An antibody against a helix of 7-alpha-hydroxysteroid dehydrogenase

Look first at a glutamate near the end of a helix, where the heavy and light chains of our starting antibody both reach the target. That target is 7-alpha-hydroxysteroid dehydrogenase from Gammaproteobacteria, and the sequence we use may be only part of the enzyme. Every structure and every effect on binding here comes from a computer model, and none is measured.

Here is the target: MITQSLLSLTDKTALVTGGAAGIGKASALILAQAGANVMIADLNLEAAEHTAEEIKKLTGRNIEYVACNILQDDQLVNAVNKTIETFGQIHILVNNAGGGRWP

And here is the starting antibody Fv: VH: EVQLVESGGGLIQPGGSLRLSCSASEFTISNAFMTWVRQAPGKGLEWVSIILLLNKTQYADSVKGRFSISRDDSRNTLYLQMNSLRAEDTAVYYCARERPRRPRNLPAPRESIWGQGTMVTVSS VL: QSALTQPPSASGSPGQSVTISCTGTRSDIGKYDYVSWYQQHPGKAPKLIISEDSKRPSGVPARFSGSKSGNRASLTVSGLQTEDEADYYCSSRAFYDFKDVFGTGTKVTVL

Predicted structure:
Amino acid sequence: MITQSLLSLTDKTALVTGGAAGIGKASALILAQAGANVMIADLNLEAAEHTAEEIKKLTGRNIEYVACNILQDDQLVNAVNKTIETFGQIHILVNNAGGGRWP
Amino acid sequence: EVQLVESGGGLIQPGGSLRLSCSASEFTISNAFMTWVRQAPGKGLEWVSIILLLNKTQYADSVKGRFSISRDDSRNTLYLQMNSLRAEDTAVYYCARERPRRPRNLPAPRESIWGQGTMVTVSS
Amino acid sequence: QSALTQPPSASGSPGQSVTISCTGTRSDIGKYDYVSWYQQHPGKAPKLIISEDSKRPSGVPARFSGSKSGNRASLTVSGLQTEDEADYYCSSRAFYDFKDVFGTGTKVTVL
Repeated sequence: MITQSLLSLTDKTALVTGGAAGIGKASALILAQAGANVMIADLNLEAAEHTAEEIKKLTGRNIEYVACNILQDDQLVNAVNKTIETFGQIHILVNNAGGGRWP
Repeated sequence: EVQLVESGGGLIQPGGSLRLSCSASEFTISNAFMTWVRQAPGKGLEWVSIILLLNKTQYADSVKGRFSISRDDSRNTLYLQMNSLRAEDTAVYYCARERPRRPRNLPAPRESIWGQGTMVTVSS
Repeated sequence: QSALTQPPSASGSPGQSVTISCTGTRSDIGKYDYVSWYQQHPGKAPKLIISEDSKRPSGVPARFSGSKSGNRASLTVSGLQTEDEADYYCSSRAFYDFKDVFGTGTKVTVL
């Protein structure tokens, strides 16, 4: 059994692509429970918003969202810049939305 | 003290070119969002351009295609290259930096730092 | 349209409140766009006083407050003081592409 202090992500920021549903949402929740700030990037902005508010309520952590089609490099760059604008840094990338490219 | 200092302004004829510089002290600009904002004499503020991370830039429609924002990390300096200048480009040009948030200060308000401006006059 | 609409002027006596409106189209101030407010004294660079609709940067007095509803933002200066006499500008940053647009500006006079 690993204590919660050994798995702390306090002061870390994660960007989770495809984070509005499924495995991406589960990943965002786990990262938030571990103490991370989480940016939920998803093609569906309204779904990303709802998931972010849900995880924020469940965890009390800073959870935000951005629209991103990972198949378009400019949108991925915009998601990175929005994450930096919001949280200052990115420490963790969960690339859940499939075979996108990272610039 | 943290400062931004603009330079390179002056008098130029219509159609001319000018490069503005914005030097930063006591912080690096490589991981910051940097902007140019201008103000014509007696008029309001007008956003000109922003440079973000990963070489992402954006421009106001009024200057797009004529102005180019860039930064030189080795000199810790922001630039605005202004080509095909027009009389309506006459203004004080300010550079500004958006201070990066730090994780332990979240959800702290975003902060910004402004220089004192450099005057560009486009006149025959 | 490349500017947000503000009243050209506003005034109040010391201790009173002044509220400045900032109005755009839905595309100029959208649901996800953040509004900022700047104060500019004569001959000085602008100073950010409200970011992200309602947040005060360090050192900004609590008498400054901001809000956003729909395509309209407001800045309220309560407990008006002589040093609050300045020009005030709103700005909106587009959520998707980081383009900013400034308001037309409001001159606040303390009577």

Numbering runs sequentially along each chain, without an antibody numbering scheme. Our glutamate is target E85, and it shares its helix with N78, N81, K82 and T86. At the outset, the heavy-chain loops lie along that helix, while the light-chain loops stretch from it to a strand at target Y65 and another helix carrying L45 and E49. Each design is made from the running best and compared with it.

We begin with two heavy-chain mutations, L to Q at position 52 and R to K at position 101. Together they are predicted to diminish binding sharply. L52, in CDR-H2, rests against target N81, while R101, in CDR-H3, lies on target T86 and hydrogen bonds to its backbone. Glutamine adds polarity, and lysine keeps the charge but lacks arginine's broad hydrogen-bonding head. The model cannot place the mutant reliably, and either mutation could be responsible. We keep the starting design.

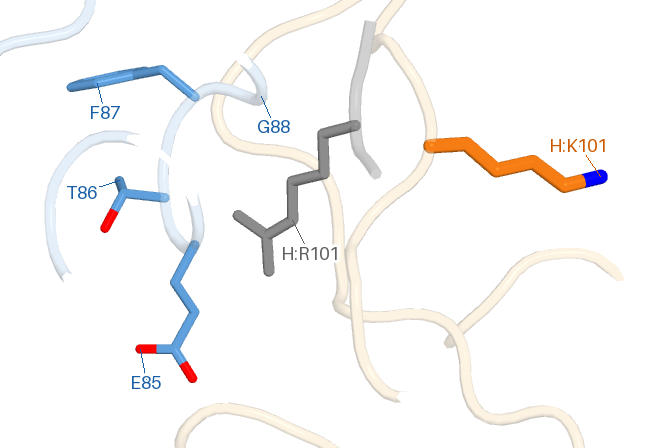
Heavy-chain R to K at position 101, with the old side chain in gray, the new one in orange and target E85, T86, F87 and G88 in blue. Throughout, dashed lines are the polar contacts of just the one model drawn; the discussion ignores those that don't recur across predictions.

Next come heavy-chain P to L at position 100 and light-chain I to V at position 29. Predicted binding is essentially unchanged. Neither original residue has a lasting contact with the target. The new leucine only grazes target I84, the valine stays out of the interface, and heavy-chain P103 trades target D11 for F87. Such a glancing hydrophobic contact seems to add little, and neither mutation is kept.

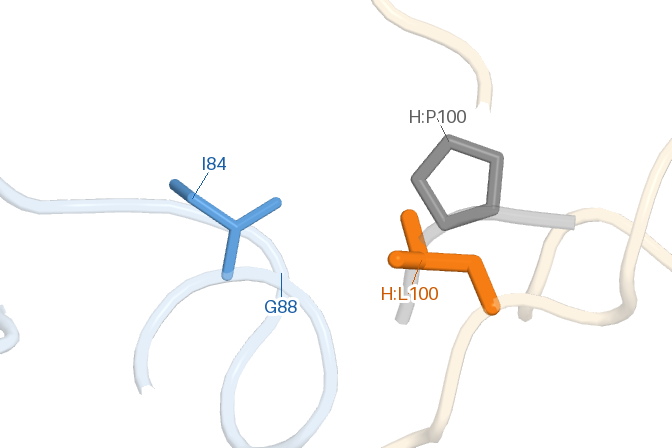
Heavy-chain P to L at position 100, beside target I84 and G88.

Now take light-chain K to T at position 31, in CDR-L1. This is predicted to diminish binding greatly. The lysine forms a salt bridge with target E49, which a short, neutral threonine cannot replace, and the mutant finds no dependable placement. Losing the bridge may contribute, although a single substitution cannot separate that from the effect of a branched side chain on the loop. The lysine stays.

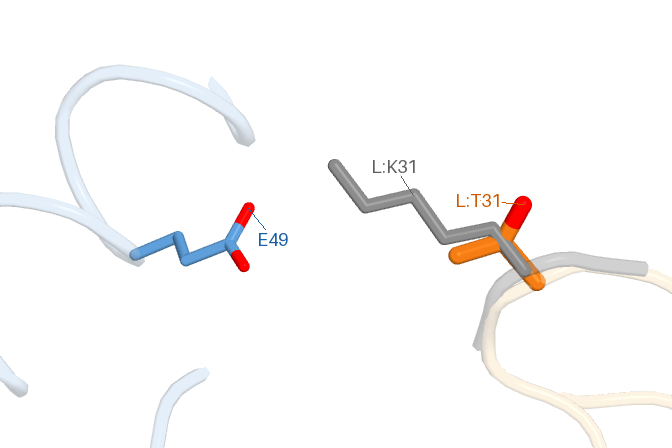
Light-chain K to T at position 31, with target E49.

Heavy-chain E to Q at position 98, in CDR-H3, is predicted to boost binding. The glutamate sits close to target E85, acid beside acid, whereas the neutral glutamine has no regular partner. The antibody also shifts. Heavy-chain K56 gains a salt bridge with target D74, and heavy-chain P100 settles against E85. Heavy-chain R101 gives up its hydrogen bond to T86 and bonds to E85 through its own backbone, while heavy-chain F33 and P103 leave target I84 and D11. Relief of repulsion in the starting pose is a plausible reason for the gain. This becomes the running best.

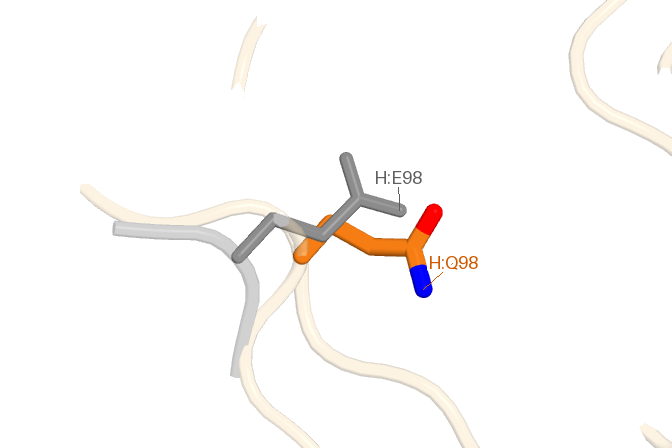
Heavy-chain E to Q at position 98, with the old binder laid onto the new pose and no target residue near enough to draw.

The next design has two light-chain mutations, K to S at position 31 and F to S at position 95. The model expects binding to stay about level. Yet the salt bridge to target E49 disappears, as do the contacts of F95, in CDR-L3, with target L45, Y65, V66 and K82. Neither serine engages the target, and although light-chain F98 picks up target E85, the contacts do not explain the tolerance. Evidently the bridge at position 31 is not required in every setting. We leave both mutations behind.

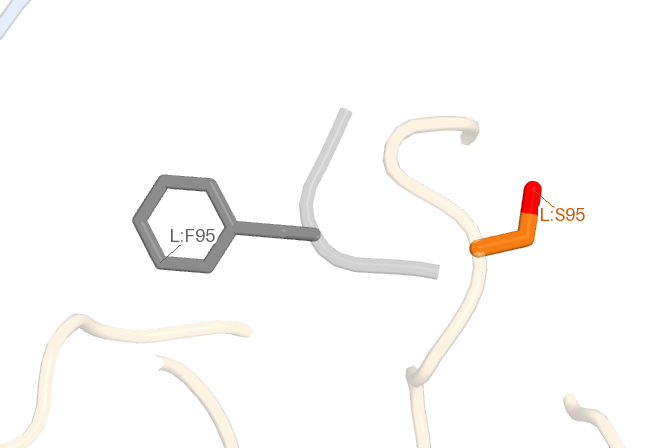
Light-chain F to S at position 95, with the old binder overlaid on the new pose and no target residue within drawing range.

Pairing heavy-chain P to K at position 100 with light-chain D to H at position 97 is predicted to diminish binding severely. In the running best, the proline leans on target E85 and the aspartate's backbone hydrogen bonds to target K82. Lysine might seem a natural partner for E85, but the model gives no trustworthy complex. Removing proline's rigidity or an acid near K82 could each matter, and the pair is dropped.

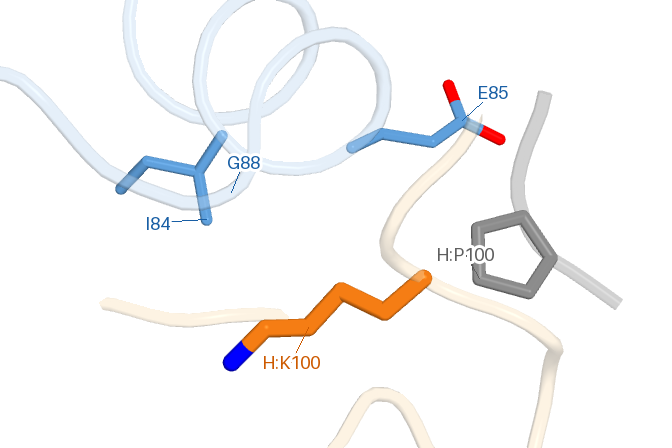
Heavy-chain P to K at position 100, alongside target I84, E85 and G88.

Within light-chain CDR-L3, we turn to R to Y at position 93 and F to L at position 98. The prediction is for greatly diminished binding. R93 makes a salt bridge with target E85, and F98 spreads across target N78, N81 and K82. Tyrosine cannot supply the charge, and leucine offers less surface than the ring. With both changed, the placement becomes uncertain and we cannot apportion the loss. Both original residues remain.

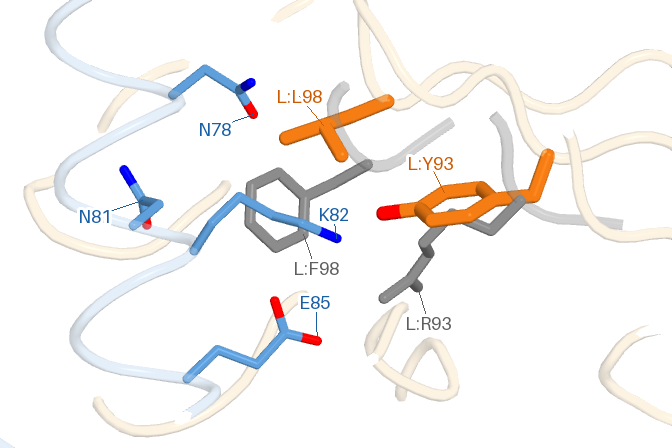
Light-chain F to L at position 98 and R to Y at position 93, with target N78, N81, K82 and E85.

What about heavy-chain F to L at position 33, with light-chain Y to H at position 32? Binding is predicted to diminish steeply. F33, in CDR-H1, covers target N81 and E85. Y32, in CDR-L1, nestles against target L45, E49 and Y65 and hydrogen bonds to E49. Both replacements are smaller, so lost packing on either chain could be why the model settles on no clear arrangement. The running best stands.

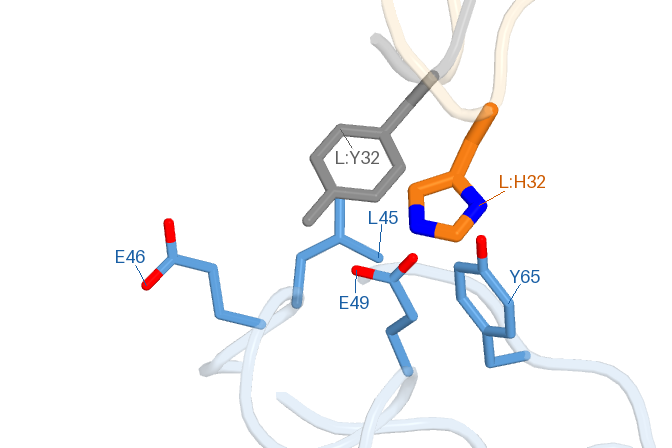
Light-chain Y to H at position 32, laid onto the earlier design's pose, with target L45, E46, E49 and Y65.

Heavy-chain N to S at position 31 and light-chain D to S at position 100 together are predicted to boost binding. Neither position holds a contact with the target, before or after. Elsewhere, heavy-chain R102 comes to rest on target T86 and light-chain F95 on target K82, while light-chain R93 moves near the like charge of K82. Heavy-chain P100 leaves E85, and light-chain D97 loses its backbone bond. The effect looks indirect, perhaps through loop shape, and neither serine can be credited alone. Both join the running best.

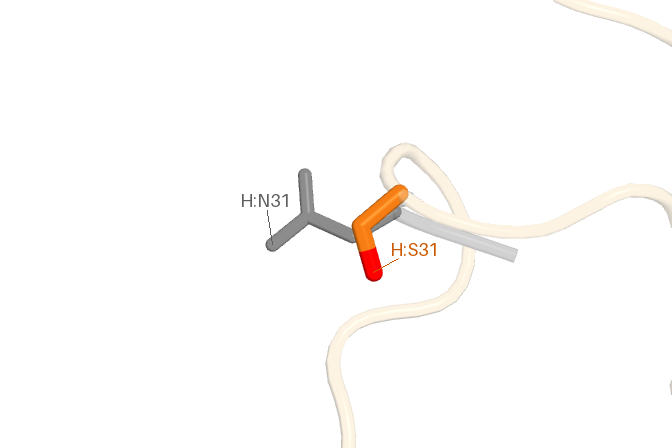
Heavy-chain N to S at position 31, with no target residue close enough to show.

Back in heavy-chain CDR-H3, we have R to L at position 102 and P to R at position 103. This design is predicted to diminish binding markedly. R102 hydrogen bonds to the backbone of target E85 and T86, and P103 touches target E64 and T86. Leucine, whose side chain cannot hydrogen bond, merely brushes the end of the helix, and the new arginine lies against target N62 and F87 instead. Moving the arginine along by one residue apparently does not preserve its role, though the lost proline may matter too. Neither mutation is kept.

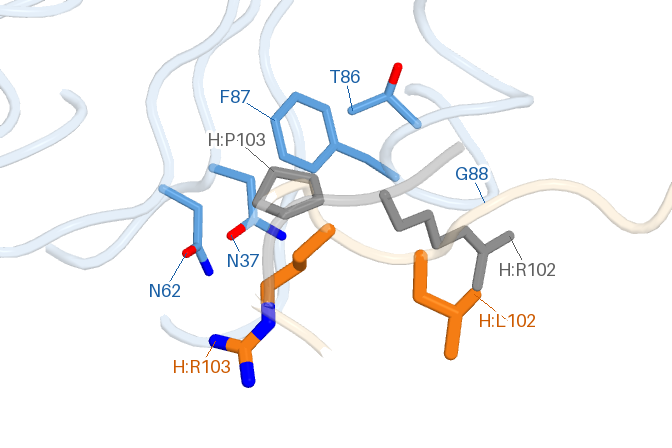
Heavy-chain P to R at position 103 and R to L at position 102, with the old binder laid onto the new pose, near target N37, N62, T86, F87 and G88.

Heavy-chain R to T at position 102, on its own, is also predicted to diminish binding greatly. Threonine keeps none of the arginine's contacts, and heavy-chain R101, P103 and L106 lose contacts with target E85, E64 and F87, respectively. The end of a helix exposes backbone carbonyls that suit a long, positive hydrogen bond donor. Threonine is probably too short to reach them, so we retain the arginine.

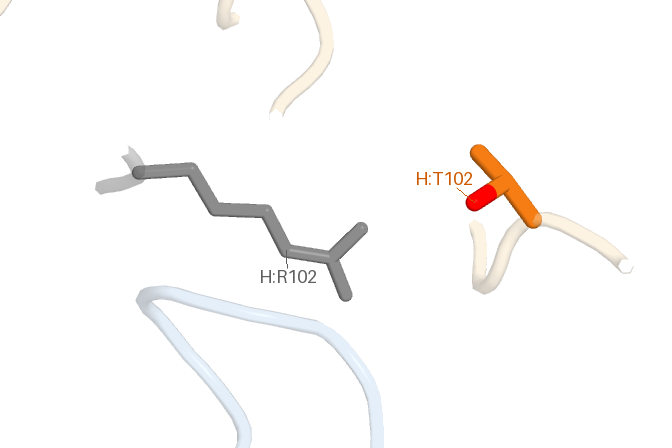
Heavy-chain R to T at position 102, with the old binder superimposed on the new pose and no target residue near enough to appear.

With heavy-chain F to Y at position 33, binding is predicted to diminish. The ring still covers target N81 and E85, and the added hydroxyl brings hydrogen bonding to N81, including its backbone. The contacts alone do not account for the decline. One possibility is that the new bonds fail to repay the cost of stripping water from the hydroxyl. Phenylalanine stays.

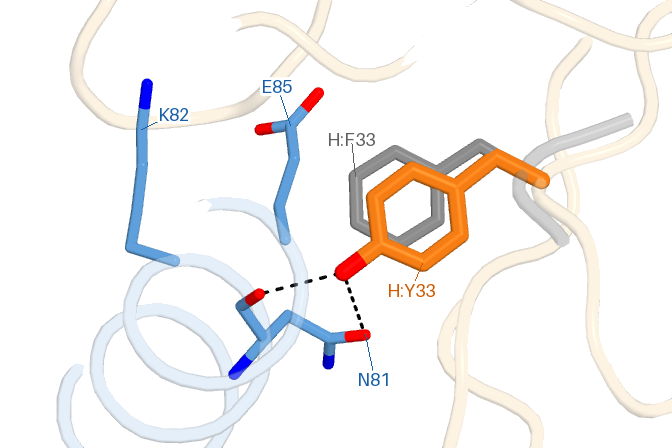
Heavy-chain F to Y at position 33, facing target N81, K82 and E85.

Now consider heavy-chain T to A at position 28 and Q to E at position 98. The pair is predicted to boost binding. Neither position engages the target before or after, and the restored glutamate no longer shows its close approach to target E85. So any penalty for that acid seems to depend on its surroundings. Heavy-chain R104 takes over a hydrogen bond to target N62 from heavy-chain N105, while heavy-chain P103 and L106 release target T86 and F87. We cannot say which mutation helps, and both enter the running best.

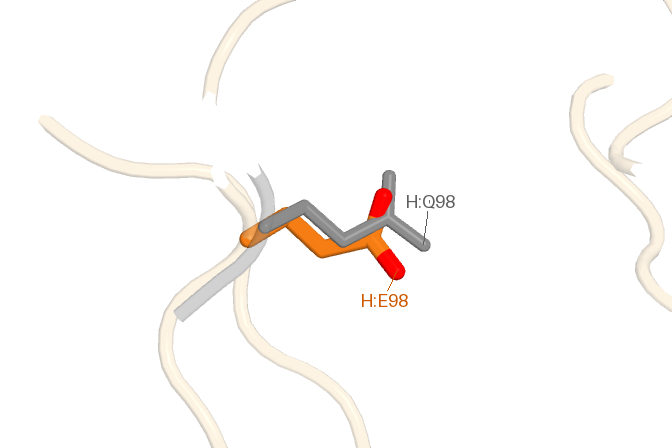
Heavy-chain Q to E at position 98, with no target residue close enough to draw.

Heavy-chain R to D at position 102, combined with light-chain F to Y at position 98, is predicted to diminish binding substantially. Aspartate loses the arginine's hold on target E85 and T86. The tyrosine adds a hydrogen bond to target K82 but gives up phenylalanine's contact with N78. Heavy-chain R101 finds a salt bridge with target E64, evidently without making up the difference. The loss fits the other replacements of R102, though the tyrosine may share the blame. We discard the pair.

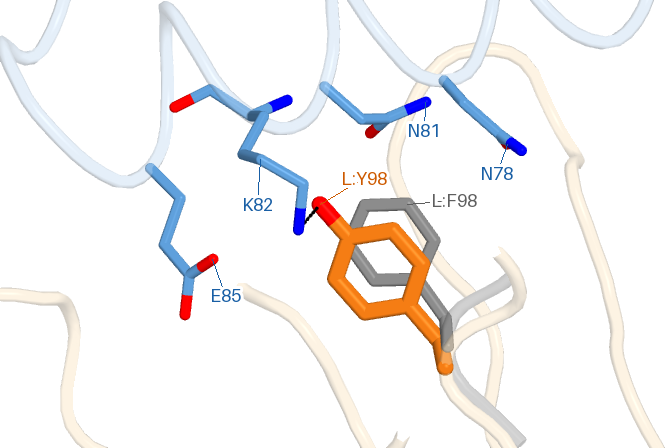
Light-chain F to Y at position 98, among target N78, N81, K82 and E85.

For light-chain F to L at position 95, the model predicts sharply diminished binding. The phenylalanine spans target L45, V66 and K82. Leucine instead touches target Y65 and hydrogen bonds to K82 through its backbone, while heavy-chain R101 stops packing against E85. The ring may fit this particular pose better, but the tolerated serine in an earlier double mutant rules out a simple demand for size. F95 remains.

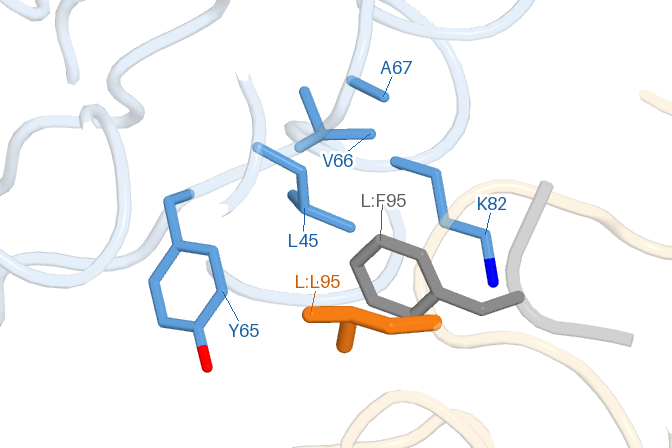
Light-chain F to L at position 95, with target L45, Y65, V66, A67 and K82.

Light-chain F to P at position 95 is predicted to diminish binding drastically. The ring that lies on target L45, V66 and K82 is gone, and the model offers no convincing placement. Proline also restricts the backbone and removes its amide hydrogen, which could distort CDR-L3 in a way serine need not. The mutation is set aside.

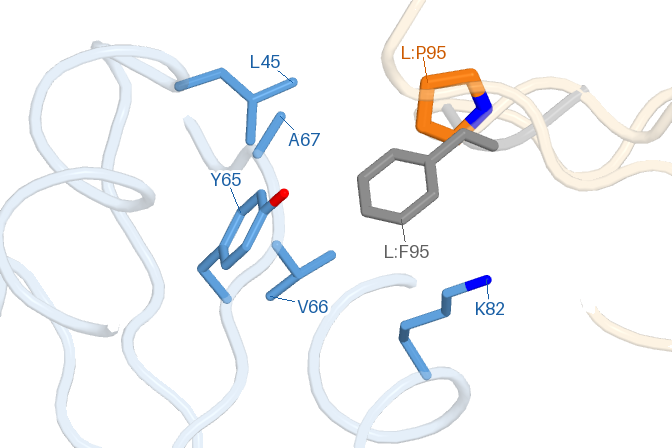
Light-chain F to P at position 95, shown with target L45, Y65, V66, A67 and K82.

That leaves the overall best, which carries heavy-chain T to A at position 28, heavy-chain N to S at position 31 and light-chain D to S at position 100. Heavy-chain position 98 is back to glutamate. The design has a confidently modelled interface and is predicted to bind far better than the start, although none of the changed residues keeps a contact with the target.

Here is its sequence: VH: EVQLVESGGGLIQPGGSLRLSCSASEFAISSAFMTWVRQAPGKGLEWVSIILLLNKTQYADSVKGRFSISRDDSRNTLYLQMNSLRAEDTAVYYCARERPRRPRNLPAPRESIWGQGTMVTVSS VL: QSALTQPPSASGSPGQSVTISCTGTRSDIGKYDYVSWYQQHPGKAPKLIISEDSKRPSGVPARFSGSKSGNRASLTVSGLQTEDEADYYCSSRAFYDFKSVFGTGTKVTVL

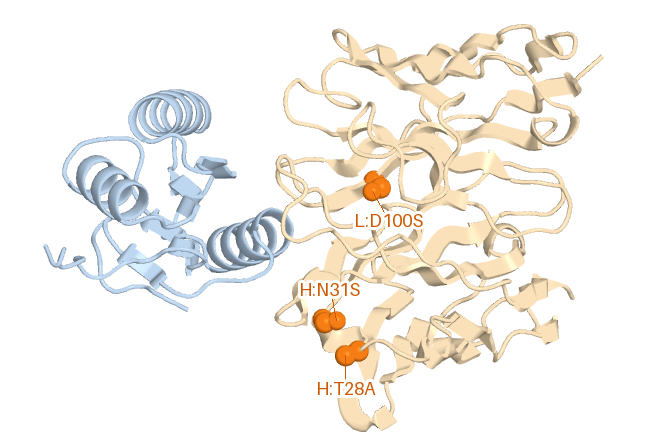
The whole final complex, with the target in pale blue, the binder in pale orange and the side chains that differ from the start as orange spheres.

So what does this target want? Along its main helix, the predictions favor hydrophobic cover, with phenylalanine at heavy-chain 33 over target N81 and E85, leucines at heavy-chain 52 to 54, and phenylalanine at light-chain 98 against target N78 and K82. They favor arginines around target E85 and T86, at light-chain 93 and heavy-chain 101 and 102. Toward target L45 and E49, they favor light-chain K31 and the aromatic Y32, F95 and Y96, with the caveat that serines at 31 and 95 together are tolerated in an earlier design. Of these preferences, heavy-chain F33 and R102 and light-chain K31 and F95 have support from single mutations; the rest rely on paired mutations or contacts alone.

The predictions argue against shortening heavy-chain R102, adding a hydroxyl to heavy-chain F33, and putting threonine at light-chain 31 or leucine or proline at light-chain 95. They also suggest caution with an acid that sits close to target E85. What they favor here is keeping the contacting side chains and making small changes in the loops around them.